The target is the hydroxyacylglutathione hydrolase GloC from a Candidatus Acetothermia bacterium, and the chain used here may represent one domain of the protein. Its binding site consists mainly of loops and neighbouring helices, where aromatic side chains lie beside charged groups and exposed backbone.

Target sequence: MVFQVLETPGHTPGSVTFKSGGMLFTGDTLFAGSCGRTDFPGGDWRAMLASLKRLYELPGEFKVYPGHEWTTTLGDERRTNCFMRQALDEA

The starting binder, a nanobody (VHH) of 125 residues: QVQLVESGGGSVQAGGSLRLSCAASGKLSNFYMVGWFRQAPGKEREGVAALLVEYDLPYYADSVKGRFTVSLDNAKNTVYLQMNSLKPEDTALYYCAAIPKGTFPSPSEEGFQYWGQGTQVTVSA

Co-folded model of the target and the binder:
């Protein structure tokens, strides 16, 4: 099994997403229907938007395993997640 | 003031089914997300399922996928949790909770601002 590390800062400057096969482990960057908070020290909303856009633009479909609660798919989040859609418009 | 009232809990043997209801005092369209949480004795409360209201899009914890289904009825301002193939491990107090529109939505329980009082589900072996 091979993991690719994607830099996805925003919640923290060092936040990453692990990508392996058809899976994304998104930590505190992308959640089902939401994204990580950026109002703590080290948080950066513009970085979060850029990170969400990077995830949006990944080719193909992925199961998404956030750091909290429910799992989702990248396809569902591309269609419905207001923060991912905002990232396309602003990032 | 938003109120959420759960119902439909009870006792059932393993393999059985129950449907929980969460009746809201206002329109479901005023919510961004409605979620179901549960807490067993001596354990922390955990998320079970949620519904992104605008899109009628369900989310599930892995432990309940394929067994539980969340849905809504806008006419009755009610969200349902259909629980099939119940296991003793599903025994818990089940809570309905909601995230209102107009706030930053966090899927953790801290982001859910409105909570019901809970309905007990007991699954015997």

Residues are numbered sequentially along each chain, not by an antibody scheme. All structures and effects described here are computational predictions rather than measurements, and real binding may differ.

In the starting complex, the binder's Phe37, Ala50, Tyr59, Pro107 and Phe112 gather around target Trp70. CDR2 also reaches target Asp76 and Thr80, while CDR3 meets target Cys35 and Phe83. Each trial introduces mutations into the template, meaning the best binder so far, and is judged against it.

## Trial 1: Y55N/F104T

Y55N/F104T ranks lower than the starting design. Binder Tyr55 in CDR2 originally rests on target Thr80, and Phe104 in CDR3 on target Cys35 and Phe83. The variant cannot be placed reliably, perhaps because small polar side chains cover these surfaces less well than rings.

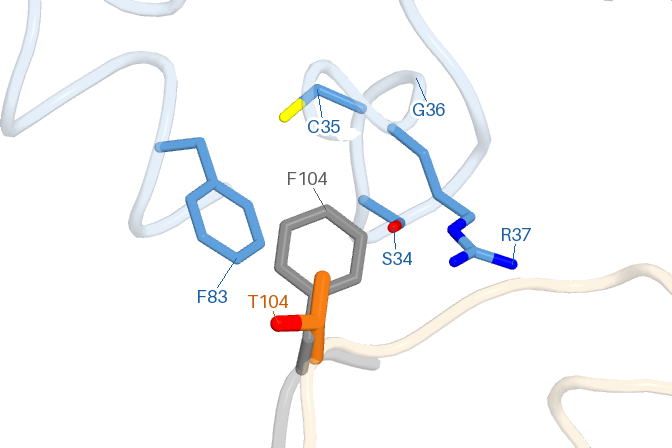
F104T beside target Cys35 and Phe83, with the old side chain in gray, the new one in orange and target residues in blue. The close-ups each come from a single predicted structure, whose polar contacts are dashed; the text follows the consensus of the predictions, so the two can differ.

## Trial 2: S108G/G111S

S108G/G111S is predicted to be neutral, so the template stays. In the binder's CDR3, Ser108 only grazes target Glu69 and Gly111 has no lasting partner. Neither replacement makes a steady contact, consistent with little being lost or gained.

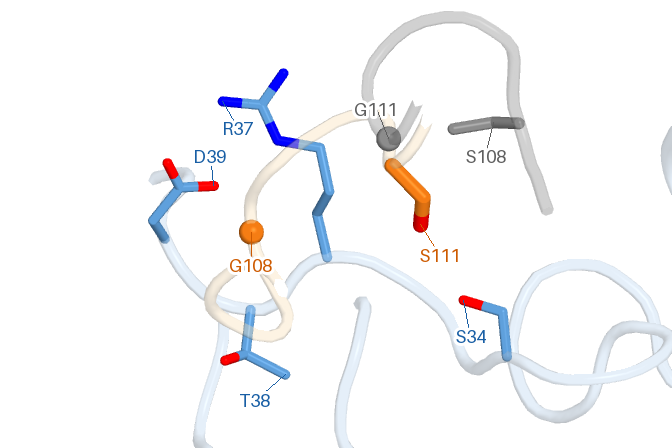
S108G/G111S near target Ser34, Arg37 and Asp39, with the old binder superimposed on the new pose.

## Trial 3: A50E/L52R

With A50E/L52R, computed binding goes down sharply. In the template's CDR2, Ala50 sits against target Trp70 and Leu52 brushes target Thr80. The variant has no dependable binding mode. Long, charged side chains may be hard to bury here, although the two effects cannot be separated.

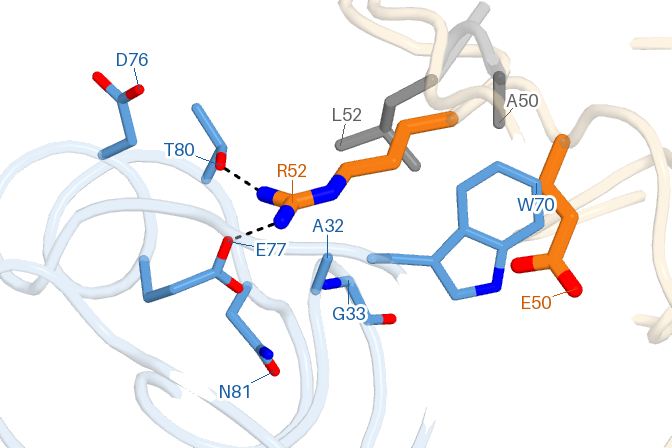
A50E/L52R with target Trp70, Glu77 and Thr80.

## Trial 4: A50W/Y55R/P105L

A50W/Y55R/P105L comes out far behind in the prediction. Binder Ala50 and Tyr55 normally contact target Trp70 and Thr80, respectively, while binder Pro105 lies against target Phe83 and hydrogen-bonds through its backbone to target Ser34. The new arrangement is uncertain, but crowding by the much larger tryptophan is one plausible cause.

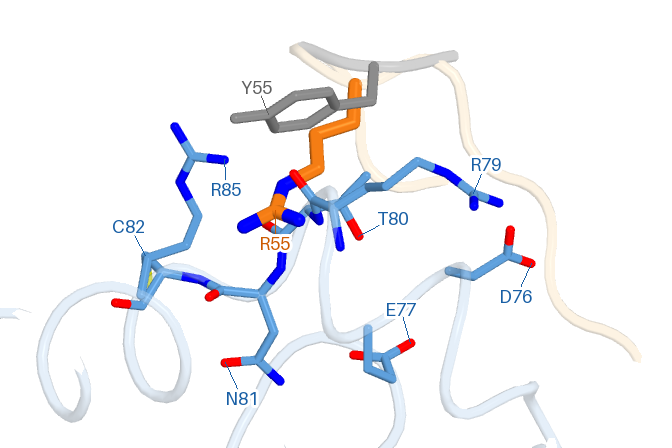
Y55R near target Asp76, Thr80 and Arg85, with the variant superimposed on the template's pose.

## Trial 5: M33I/S108N

The modelled interaction gets much weaker with M33I/S108N. Binder Met33 in CDR1 lightly touches target Ala32, Gly33 and Trp70, and binder Ser108 is only marginally near target Glu69. The variant finds no clear position on the target, a loss that these faint contacts do not explain.

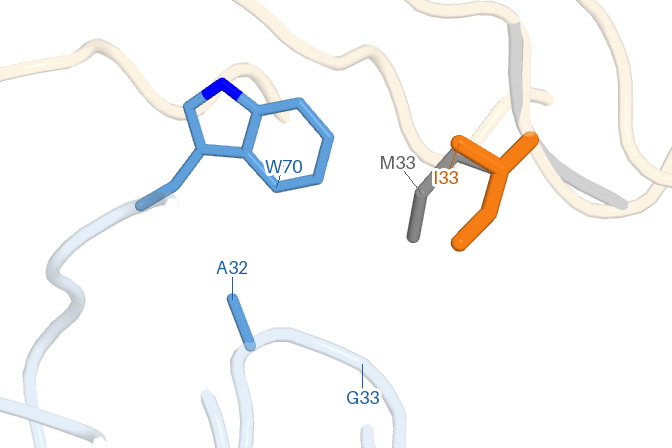
M33I overlaid on the template's pose, beside target Ala32, Gly33 and Trp70.

## Trial 6: A50W/Y55H

A50W/Y55H is predicted to be strongly deleterious. It alters the CDR2 residues that meet target Trp70 and Thr80, and no reliable complex results. Tryptophan at binder position 50 again accompanies a large decline, suggesting little room there, though binder Tyr55 also changes both times.

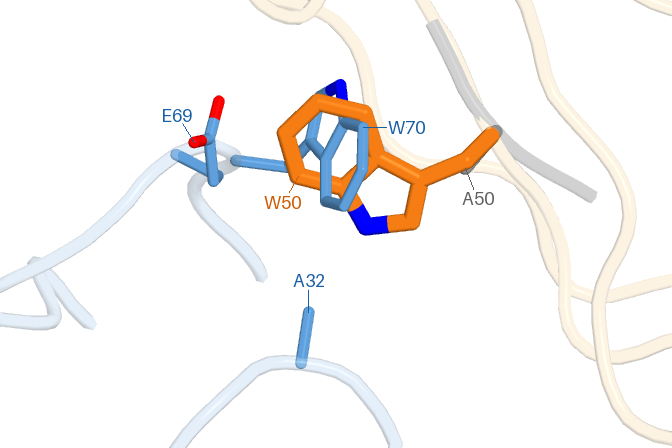
A50W overlaid on the template's pose, beside target Ala32, Glu69 and Trp70.

## Trial 7: L52G/P107S

L52G/P107S ranks far lower. Binder Leu52 hardly reaches target Thr80, whereas Pro107 in CDR3 nestles against target Phe31 and Trp70. Both mutations remove nonpolar surface and allow more backbone freedom, which may be why the variant's placement is uncertain.

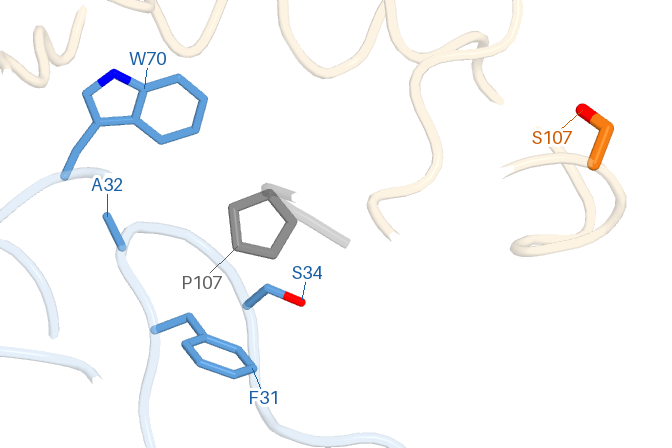
P107S overlaid on the template's pose, near target Phe31 and Trp70.

## Trial 8: Y59G/F104S/P105R

Computed binding goes down steeply with Y59G/F104S/P105R. Binder Tyr59 in CDR2 lies across target Ala32, Gly33, Trp70 and Thr72, hydrogen-bonding to the target's Gly33 backbone and Glu77. Glycine has no side chain to do this, and the other mutations replace CDR3 residues resting on target Phe83. Any of these losses could account for the poorly defined complex.

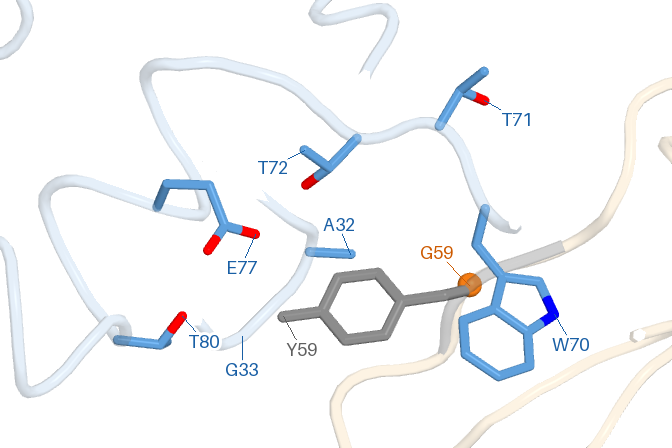
Y59G overlaid on the template's pose, with target Gly33, Trp70, Thr72 and Glu77.

## Trial 9: S108G/E109R/G111S

S108G/E109R/G111S ranks higher and becomes the template. In CDR3, Glu109 has no steady partner, whereas its replacement, Arg109, forms a salt bridge with target Glu69. Binder Gly108 skims target Ser34 and Cys35, and binder Ser111 remains unengaged.

Because S108G/G111S alone is neutral, the gain points to E109R, at least in this background, probably because it offers a positive charge to an acidic spot. The improvement comes even though binder Phe104 leaves target Phe83, binder Pro107 leaves target Phe31, and binder Pro105 loses its hydrogen bond to target Ser34.

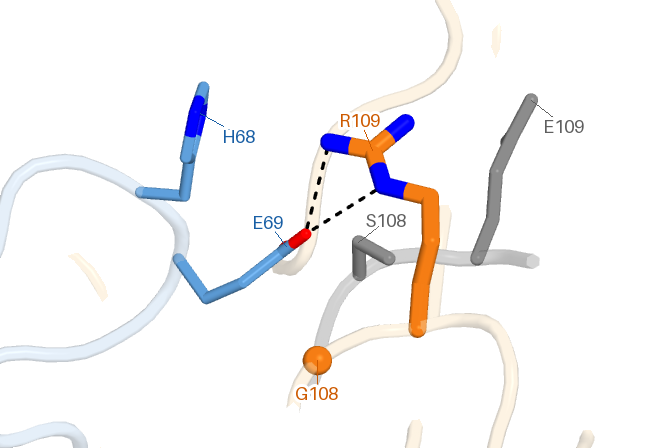
S108G/E109R with target His68 and Glu69.

## Trial 10: F31L/F104K

F31L/F104K is predicted to be beneficial and is carried forward. Neither binder position, 31 in CDR1 or 104 in CDR3, steadily contacts the target immediately before or after the change. Binder Met33 now settles against target Gly33, but the contacts offer no direct explanation for the gain.

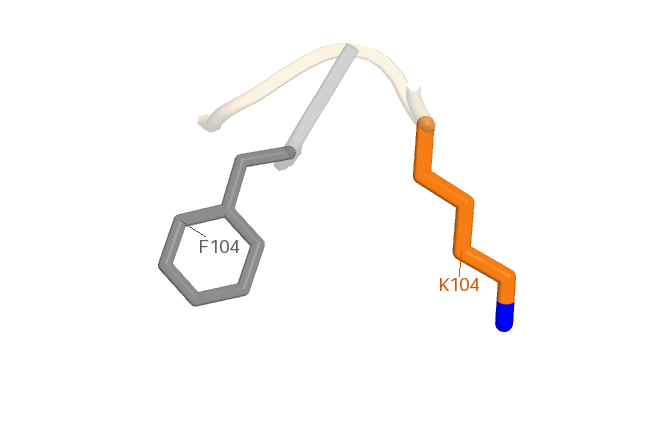
F104K, with the old binder superimposed on the new pose and no target residue near enough to draw.

## Trial 11: A50D/G108N

With A50D/G108N, the modelled interaction gets far weaker. In the template, Ala50 abuts target Trp70, and Gly108 now shares a backbone hydrogen bond with target Cys35. The variant's contacts cannot be assigned. Burying aspartate against an aromatic ring is likely to be costly, and asparagine may hinder the close approach that glycine permits.

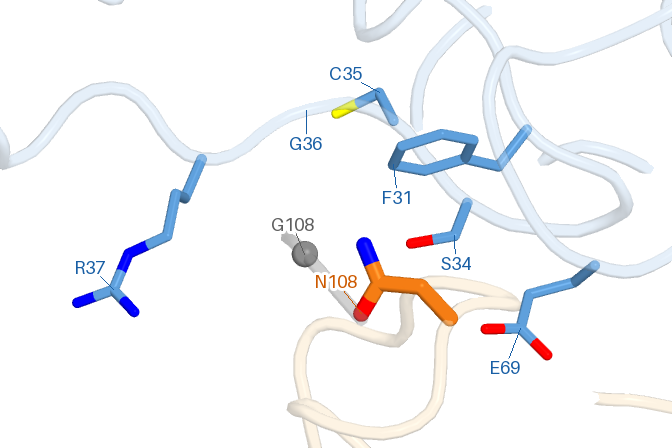
G108N overlaid on the template's pose, near target Ser34, Cys35 and Arg37.

## Trial 12: P105K/F112D

P105K/F112D falls far behind in the prediction. The template's CDR3 sets Pro105 against target Phe83 and Phe112 against target Trp70. Exchanging these nonpolar partners of aromatic rings for charged residues plausibly explains why no convincing complex emerges.

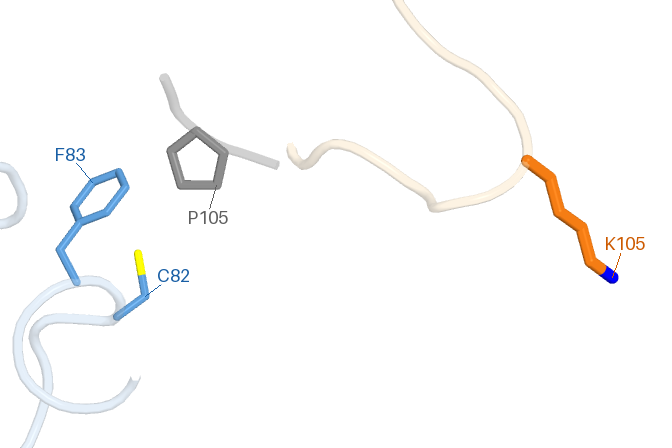
P105K overlaid on the template's pose, beside target Cys82 and Phe83.

## Trial 13: Y32F/Y59D

Y32F/Y59D ranks much lower. Binder Tyr32 in CDR1 hydrogen-bonds to the backbone of target Gly33, and phenylalanine lacks the necessary hydroxyl. Aspartate at binder position 59 removes a ring from target Trp70 and might repel target Glu77. With the variant's orientation unresolved, either explanation remains possible.

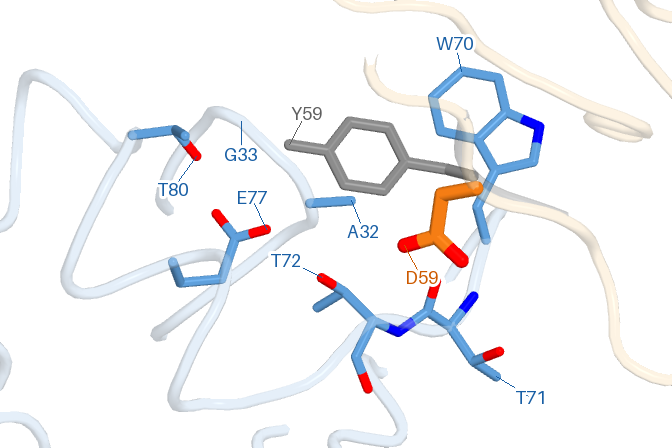
Y59D overlaid on the template's pose, with target Gly33, Trp70 and Glu77.

## Trial 14: Y55F/L57H/R109V

Computed binding is essentially unchanged by Y55F/L57H/R109V, and the template is retained. Binder Phe55 preserves the contact with target Thr80. Binder Leu57 leans on target Asp76 and Thr80, whereas His57 keeps the former contact and adds a hydrogen bond there. Binder Val109 still touches target Phe31 and His68 but lacks arginine's hydrogen bond to target His68 and salt bridge with target Glu69.

Changes elsewhere may compensate: binder Asp62 and Gly108 gain hydrogen bonds to target Thr71 and Ser34, respectively, although binder Tyr60 loses its backbone pairing with target Thr71.

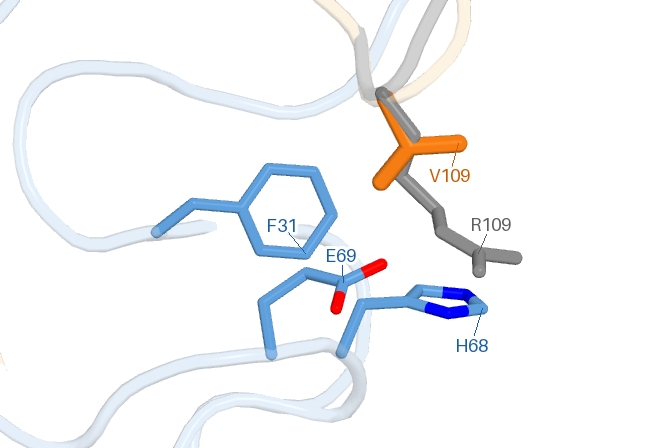
R109V with target Phe31, His68 and Glu69.

## Trial 15: Y32I/Y59Q/S106K

Y32I/Y59Q/S106K is predicted to be highly deleterious. It removes both binder tyrosines that hydrogen-bond to target Gly33, while Ser106 in CDR3 has only glancing contact with target Ser34 and Phe83. The new geometry is unreliable, but losing the tyrosines seems the likelier cause.

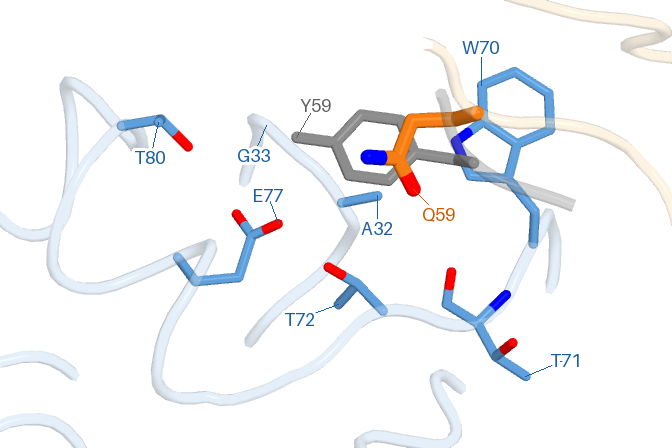
Y59Q with target Gly33, Trp70, Thr72 and Glu77.

## Trial 16: Y32L/P107N/R109L

Y32L/P107N/R109L makes the modelled interaction much weaker. In the template, Tyr32 bonds to target Gly33, Pro107 now rests on target Cys35 and Phe83, and Arg109 pairs with target Glu69. The variant adopts no definite pose. Leucine side chains cannot supply those polar bonds, though the tolerance of R109V in trial 14 suggests that losing arginine is not the whole explanation.

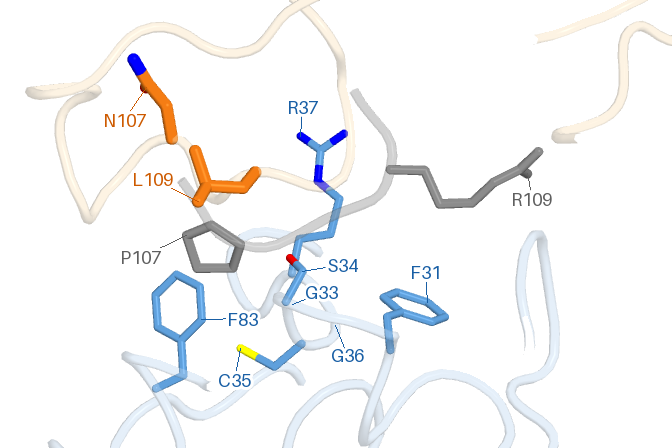
P107N/R109L overlaid on the template's pose, near target Phe31, Cys35 and Phe83.

## Trial 17: M33L/L52H

M33L/L52H comes out ahead in the prediction and becomes the template. Where binder Leu52 merely grazes target Thr80, His52 hydrogen-bonds to its backbone. Binder Leu33 touches target Gly33 more lightly than methionine does.

Elsewhere, binder Phe37 and Glu110 gain contact with target Glu69 and Arg37, respectively. Hydrogen bonds are lost from binder Gly47 to target Glu69 and from binder Tyr59 to target Gly33 and Glu77. The histidine's new bond is a plausible source of the gain, but neither mutation is tested alone.

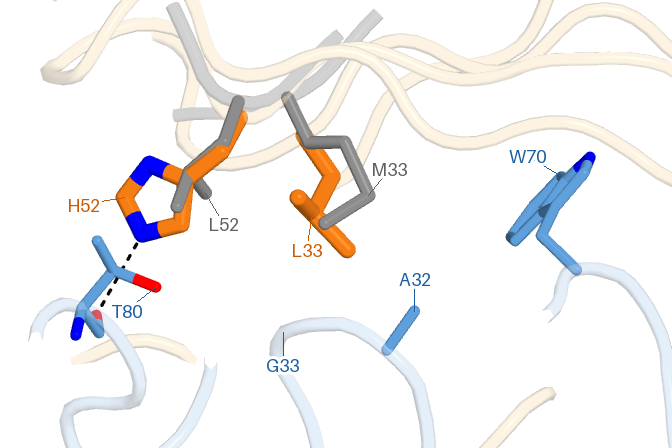
M33L/L52H with target Ala32, Gly33, Trp70 and Thr80.

## Trial 18: Y55E/R109S/F112Y

With Y55E/R109S/F112Y, computed binding goes down greatly. Binder Glu55 still meets target Thr80 but lacks the hydrogen bond that Tyr55 now makes to target Arg85. Binder Ser109 scarcely reaches target Glu69, giving up arginine's salt bridge and its contacts with target Phe31 and His68. Binder Tyr112, like phenylalanine, stays against target Trp70, so the other mutations seem likelier causes.

The salt bridge from binder Asp62 to target Lys63 and the hydrogen bond from binder Lys104 to target Gln86 also disappear, and a few contacts gained elsewhere evidently do not compensate.

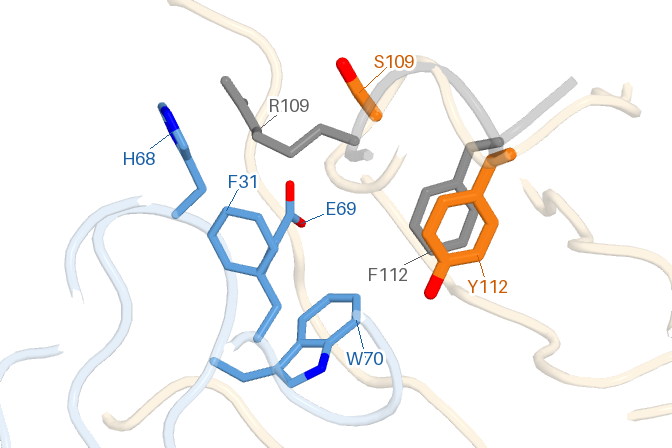
R109S/F112Y with target Phe31, His68, Glu69 and Trp70.

## Trial 19: L33D/P107D

L33D/P107D ranks far below the template. Binder Leu33 borders target Ala32 and Gly33, and binder Pro107 fits against target Cys35, Trp45 and Phe83. No trustworthy complex is predicted, possibly because the aspartates would have to shed water in largely nonpolar surroundings.

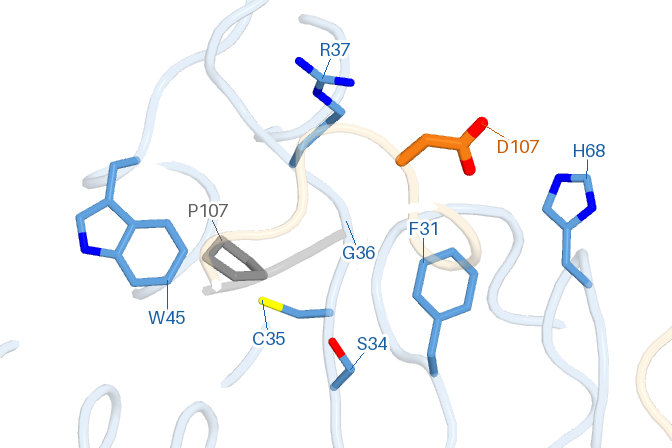
P107D overlaid on the template's pose, near target Phe31, Cys35 and Trp45.

## The final design and the target's preferences

The best design is that of trial 17, which carries F31L/M33L/L52H/F104K/S108G/E109R/G111S. It ranks far higher than the starting nanobody, and its interface is predicted with confidence.

Final sequence: QVQLVESGGGSVQAGGSLRLSCAASGKLSNLYLVGWFRQAPGKEREGVAALHVEYDLPYYADSVKGRFTVSLDNAKNTVYLQMNSLKPEDTALYYCAAIPKGTKPSPGRESFQYWGQGTQVTVSA

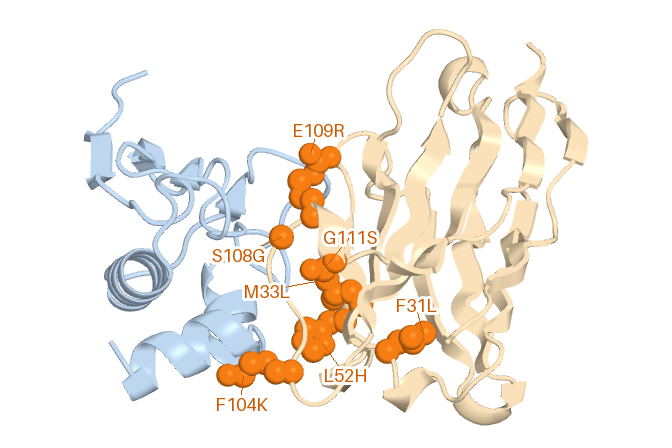
The whole final complex, with the target in pale blue, the binder in pale orange and side chains that differ from the start as orange spheres.

The predictions favor a binder that surrounds target Trp70 with aromatic residues at positions 37, 59 and 112 and a small alanine at 50. They also favor binder Tyr32 and His52 as hydrogen-bond partners for the target backbone at Gly33 and Thr80, and an aromatic ring at binder position 55 over target Thr80.

In CDR3, the preferred pattern is proline at 105 and 107 against the target's nonpolar patch around Cys82 and Phe83, glycine at 108 beside the backbone of target Cys35, and arginine at 109 reaching target Glu69. Valine at 109 is tolerated in one combination, where it preserves the packing.

Most of these preferences are inferred from combined mutations. With that limit, the predictions argue against bulk or charge at binder position 50, replacing the binder's Tyr32 or Tyr59, and putting small polar or charged residues where CDR3 prolines and Phe112 meet the target's aromatic rings.